The starting design is an antibody Fv directed at a rubrerythrin diiron-binding domain-containing protein from Eubacteriales.

Starting design: VH: QVQLVESGGGVVRPGRSLRLSCAASGFTVSDYDMNWVRQAPGKGLEWVAYISRYRGAIYYRDSVKGRFTISRDDSKNTLYLQMNSLRTEDTAVYYCARVHRVRIKGRRVKGGLGVWGLGTTVTVSS VL: DIVMTQSPLSLSVTPGEPASISCRSSQSVLLSSGLNRFDWYLQKPGHSPQLLIYLASNRLSGVPDRFSGSGSGTEYTLKISRVEAEDVGVYYCMQGLYTPHTFGQGTKLEIK

Target: MPKLTQKDILNNILKRAFDQEVQQKAKYAFLAGTVKDKRLIKIFKVFEHTAQSHIAELQQEMYNLDIK

Folding the sequences together gives this model.
């Protein structure tokens, strides 16, 4: 088995977290377009925006570590 | 010398397609976040699409989703914008732009759109 | 969508006088790291846009030091300490935190 460095471990953690946030954003966008309750639409739009903010934070850290 | 040169613009009728190219020199396209930005005649700047250096993740403005496709070809070091089902409101000068990579206090950070092409004109009219 | 609102939309300035342009975002564009995903661009007549200030306050290499940016969160300002003829054009703010990324309406700067 190839050995993983600390840098390799950080890269994998950030990639996984980023991919999970992208999935969460898509889920909340879908729910906001599907439900009819206006309060739930607003809540899911807020959650979508929160996920977008998390994506932006992770992108900056991935930039710092030169992750592609 | 870092440079971006757009091509592929023209005059077309609504409903038709065009493919814009953005040839890059002096850097590798896949190493940077790349954007398309447009400007309708006499109007301001409008962001259109972006392809990330990370896994080529893609983002569009809502008015072009499903009609436009951003892509890149690493072997040709070129960014593309495939524009289908063109509408009169798509009439604009289209720029490609590269996100600047900078260091601030020893950290690599995403800057702004630091390199722009000269633009290519798309006119959609009857 | 994040609305970026510039003020004023037009400026007429005597050479050598200062100029100030404001931009307000409808939501904060500040990252937890303290970085503001906010830029200023200048489009000179007949030219492509060019980046002036990135991350709210950082001048791009080659931009004269008479240009300065400040602000955080939702309110940002571009200042030109002494306007020169080469500064004419349209100034745009932009946020790059939320997609779709959005520009302000533009501020046209002219020489009086």

Binder residues are marked HC (heavy chain) or LC (light chain), and unmarked residues are the target's. Numbering is sequential along each chain. All structures, and every verdict on whether binding rises, falls or holds, are computed rather than measured.

The Fv sits on a mostly helical surface. In CDR-H2, HC Tyr54 lies against Lys15, Phe18 and Met62. HC Arg55 forms a salt bridge with Asp19, HC Arg107 with Glu61, and HC Arg53 and HC Arg101 with Asp66. The LC loops follow the helix from His49 to Gln60.

## Variant 1

The predicted annotation for HC Arg53Leu with LC Leu31Val is affinity-neutral. HC Leu53 still touches Tyr63 but gives up the arginine's salt bridge to Asp66, its hydrogen bond to the Ile67 backbone and its close approach to the like-charged Lys68. LC Val31 keeps Glu57 but no longer reaches Ala56 or Gln60. A new salt bridge from HC Arg108 to Asp66 may compensate. Neither change is kept.

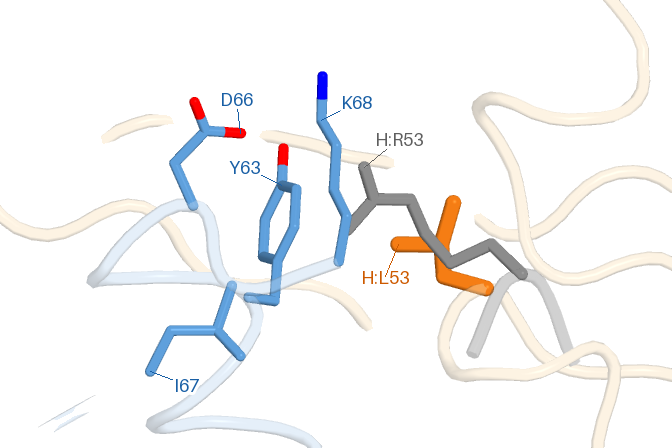
HC Arg53Leu beside Tyr63, Asp66, Ile67 and Lys68, with the old side chain gray, the new one orange and target residues blue. Here and below, any dashes link polar atoms that lie close in one sampled model; the text counts only contacts that most of the models share.

## Variant 2

Following LC Leu31Gln, predicted binding is reduced. The leucine rests against Ala56, Glu57 and Gln60, and a polar amide may suit that spot less well. The variant cannot be placed reliably on the target, so its contacts are unknown. The leucine stays.

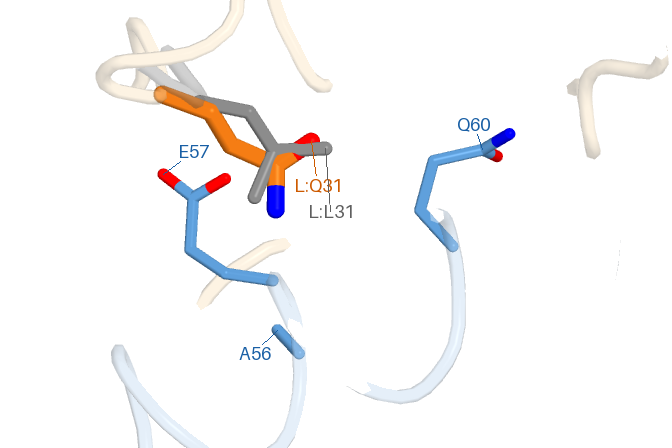
LC Leu31Gln with Ala56, Glu57 and Gln60.

## Variant 3

If HC Arg55Lys and LC Leu31Gln are engineered in together, the target is expected to find the Fv a looser partner. The original residues supply the Asp19 salt bridge and the packing around Ala56, and no dependable structure shows what replaces them. The glutamine is unfavorable alone, so the lysine's effect is unclear. The start remains the best design so far.

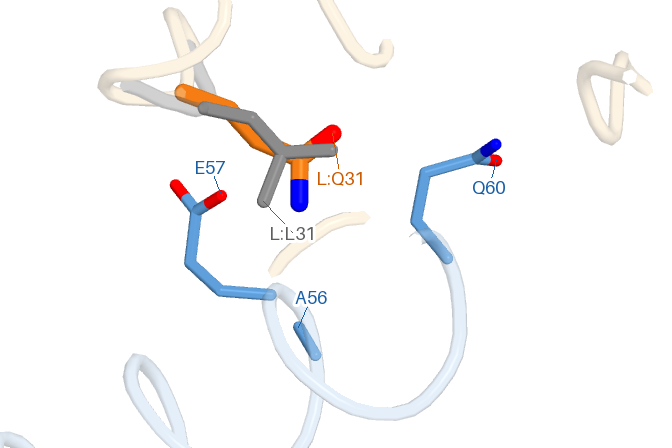
LC Leu31Gln, one of the paired changes, near Ala56, Glu57 and Gln60.

## Variant 4

Introduce HC Ala57Leu and what you get is a predicted improvement in binding. The alanine has no consistent contact, whereas the leucine reaches Phe18 and Val22. Covering these hydrophobic side chains probably outweighs the loss of the hydrogen bond from HC Tyr54 to Asp19. HC Tyr59 also settles against Lys25. This becomes the best design so far.

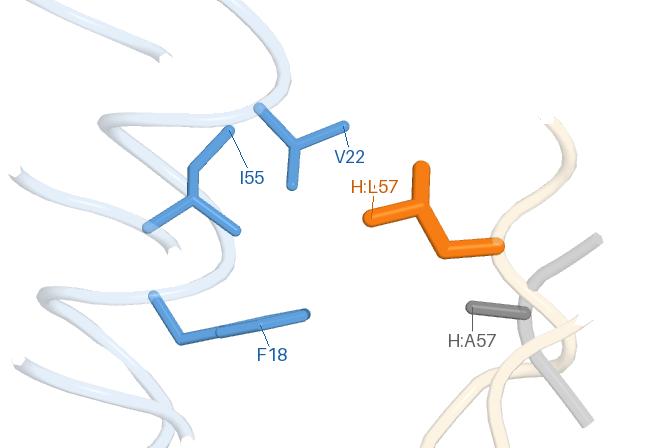
HC Ala57Leu with Phe18, Val22 and Ile55.

## Variant 5

HC Tyr59Asn with LC Ser32Asn is computed to be affinity-neutral. HC Asn59 only grazes Lys25, where the ring lay. LC Asn32 keeps the backbone hydrogen bond to Glu57 but lacks the one from the serine's side chain. Neither weakened contact appears essential, and the pair is set aside.

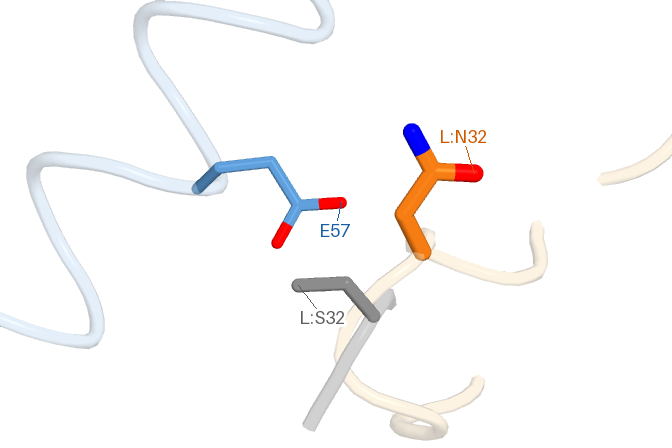
LC Ser32Asn beside Glu57.

## Variant 6

After HC Arg55Tyr, modelled binding is reduced. The tyrosine trades the Asp19 salt bridge for contact with Lys15 and Phe18, both of which HC Tyr54 loses. The new ring seems merely to take over its neighbor's surface at the cost of a charge pair. The arginine stays.

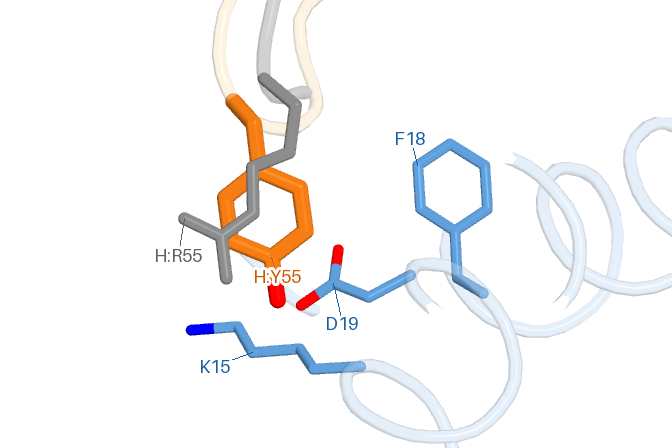
HC Arg55Tyr among Lys15, Phe18 and Asp19.

## Variant 7

With LC Tyr98Phe built in, the Fv is predicted to be an essentially unchanged partner. Both rings lie along His49, Gln52 and Ser53, which suggests that the hydroxyl adds little. The change is not carried forward.

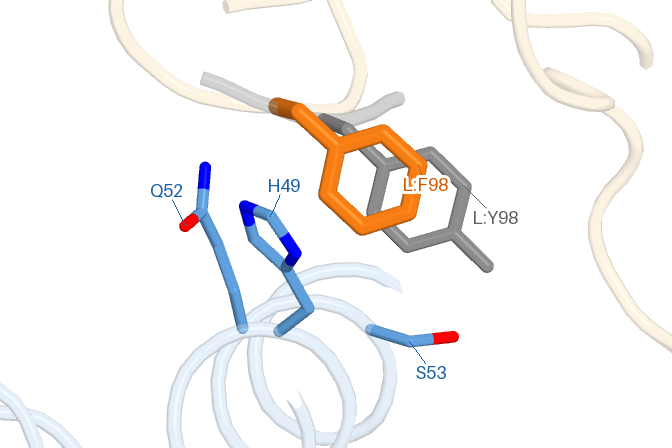
LC Tyr98Phe with His49, Gln52 and Ser53.

## Variant 8

Introduce HC Arg108Ser and there is no real shift in computed binding. The arginine's contact with Asp66 and its hydrogen bond to the Asn64 backbone disappear. The serine bonds to Gln60 and Asn64 through its own backbone, and LC Ser33 gains a hydrogen bond to Glu57, which may even things out. The arginine is retained.

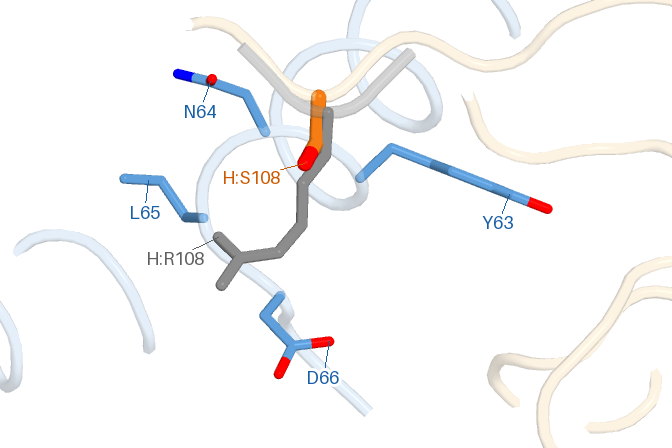
HC Arg108Ser alongside Tyr63, Asn64, Leu65 and Asp66.

## Variant 9

The prediction for HC Asp33Met with LC Arg37Asn is affinity-neutral. The old residues hydrogen-bond to Tyr63 and Gln60, respectively. HC Met33 only brushes Gln59 and Tyr63, and LC Asn37 makes no lasting contact. New backbone bonding from HC Arg108 to Asn64 may offset the losses. Neither change is adopted.

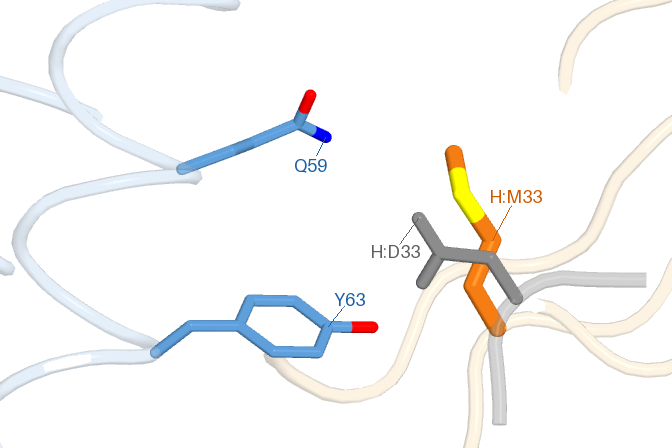
HC Asp33Met near Gln59 and Tyr63.

## Variant 10

Following HC Asp33His and LC Leu97Val, binding is predicted to weaken. HC His33 leans on Tyr63 without the aspartate's hydrogen bond, and the shorter LC Val97 meets Ser53 instead of Ala56. HC Arg108 also loses hydrogen bonds to Gln60 and Asn64. Either change could be responsible, and both are dropped.

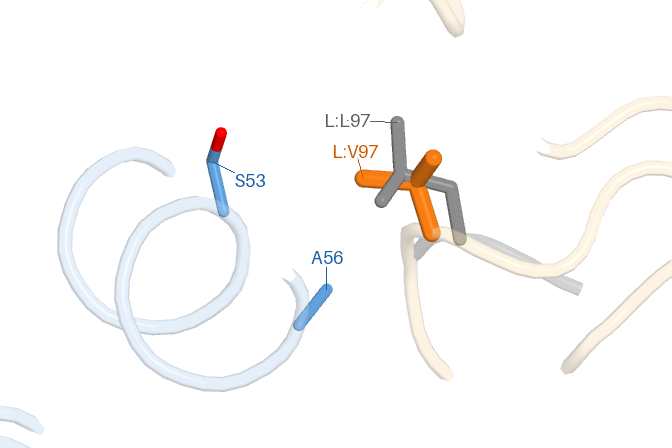
LC Leu97Val with Ser53 and Ala56.

## Variant 11

If LC Leu31Asn and LC Leu97Ile are engineered in, the expected result is a looser partner. Both leucines touch Ala56, with LC Leu31 extending to Glu57 and Gln60. The variant's placement is too uncertain to read contacts from. The result echoes the earlier amide at LC position 31, though the isoleucine may contribute. Both leucines stay.

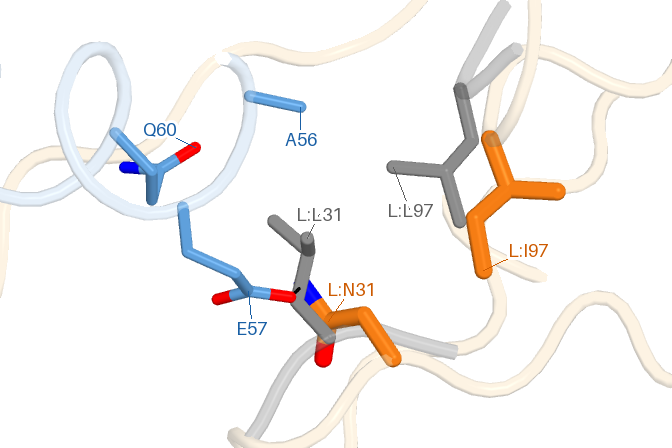
LC Leu31Asn and LC Leu97Ile with Ala56, Glu57 and Gln60.

## Variant 12

Introduce HC Tyr54Gly with LC Thr99Phe and modelled binding improves. HC Gly54 gives up the ring's packing on Lys15, Phe18 and Met62 and only skims Lys68. LC Phe99 replaces a hydrogen bond to Gln52 with faint contact at Gln52 and Gln59. The Fv shifts, bringing HC Tyr59 into a hydrogen bond with Gln59 and HC Arg108 against Tyr63, while other contacts to those same residues go. The contacts do not readily explain the gain. Both changes enter the best design so far.

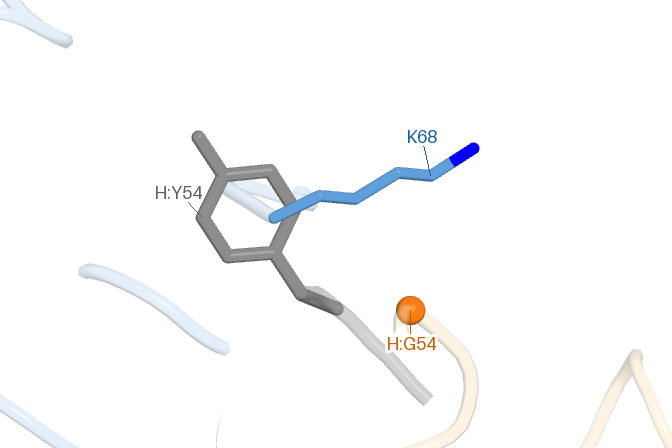
HC Tyr54Gly near Lys68, with the old binder laid onto the new pose.

## Variant 13

The predicted annotation for HC Arg53Tyr with HC Gly54Tyr is strongly affinity-enhancing. Where the glycine hardly meets the target, the restored HC Tyr54 covers Lys15, Phe18 and Met62. HC Tyr53 lightly touches Met62, Tyr63 and Ile67, shedding both the Asp66 salt bridge and the positive charge near Lys68. The Fv shifts again, and HC Arg55 regains Asp19, HC Leu57 regains Val22 and HC Tyr50 regains Gln59. Recovered packing and reduced repulsion may both help, but their shares cannot be separated. Both changes are carried forward.

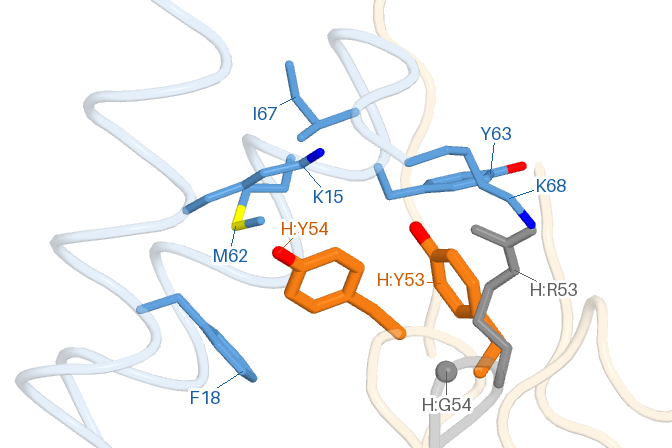
HC Gly54Tyr and HC Arg53Tyr with Lys15, Phe18, Met62, Tyr63, Ile67 and Lys68, the old binder overlaid on the new pose.

## Variant 14

Following HC Arg108Tyr, computed binding is reduced. The arginine now lies against Tyr63 and forms a salt bridge with Asp66, whereas the tyrosine makes only a backbone hydrogen bond with Asn64. Serine is tolerated here in variant 8, so the arginine may matter more once HC Arg53 no longer pairs with Asp66, or the ring may simply fit poorly. The arginine stays.

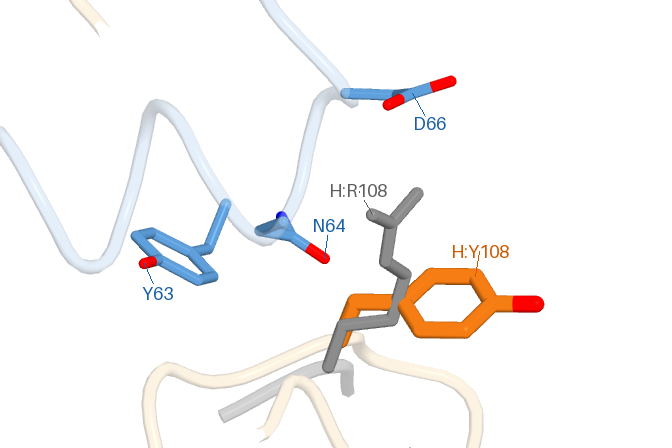
HC Arg108Tyr beside Tyr63, Asn64 and Asp66.

## Variant 15

If HC Tyr53Asp and LC Tyr98Ser are engineered in, the target is predicted to find the Fv a far looser partner. HC Asp53 loses the light contacts with Met62, Tyr63 and Ile67, and its charge may be unwelcome near Asp66. LC Ser98 hydrogen-bonds to His49 but lacks the ring's packing on His49 and Gln52. Either loss could dominate, and neither change is kept.

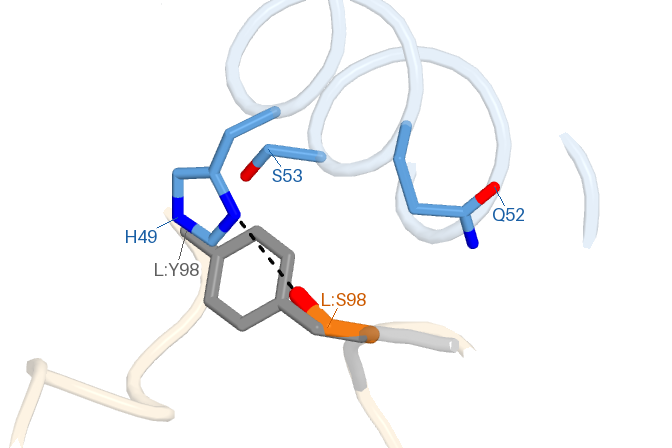
LC Tyr98Ser with His49, Gln52 and Ser53.

## Final design

The overall best is variant 13, which has a confidently modelled interface and is predicted to bind far better than the start. It carries HC Arg53Tyr, HC Ala57Leu and LC Thr99Phe, with HC position 54 back at its original tyrosine.

Final design: VH: QVQLVESGGGVVRPGRSLRLSCAASGFTVSDYDMNWVRQAPGKGLEWVAYISYYRGLIYYRDSVKGRFTISRDDSKNTLYLQMNSLRTEDTAVYYCARVHRVRIKGRRVKGGLGVWGLGTTVTVSS VL: DIVMTQSPLSLSVTPGEPASISCRSSQSVLLSSGLNRFDWYLQKPGHSPQLLIYLASNRLSGVPDRFSGSGSGTEYTLKISRVEAEDVGVYYCMQGLYFPHTFGQGTKLEIK

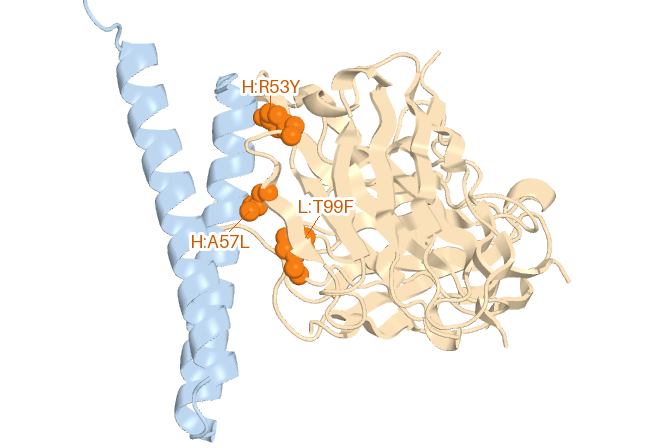
The whole final complex, with the target pale blue, the binder pale orange and the side chains that differ from the start as orange spheres.

## What this target wants

The predictions favor hydrophobic cover over Phe18, Val22 and Met62, supplied by an aromatic ring at HC 54 and leucine at HC 57. That leucine is the only gain traced to a single change. Tyrosine at HC 53 and phenylalanine at LC 99, which ends up against Gln52, are each supported only as part of a pair.

Around this patch, they favor arginines facing the target's acids: HC 55 at Asp19 and, in the final design, HC 108 at Asp66. HC Arg107 at Glu61 and HC Tyr50 at Gln59 also contribute contacts but are untested. Along the helix under the LC, the preference is for aliphatic side chains at LC 31 and LC 97, with leucine the safest, and a ring at LC 98, where tyrosine and phenylalanine do about equally well.

The predictions argue against tyrosine at HC 55 or HC 108 and polar amides at LC 31. On the weaker evidence of paired changes, they also disfavor valine or isoleucine at LC 97, and above all an acid at HC 53 combined with loss of the ring at LC 98.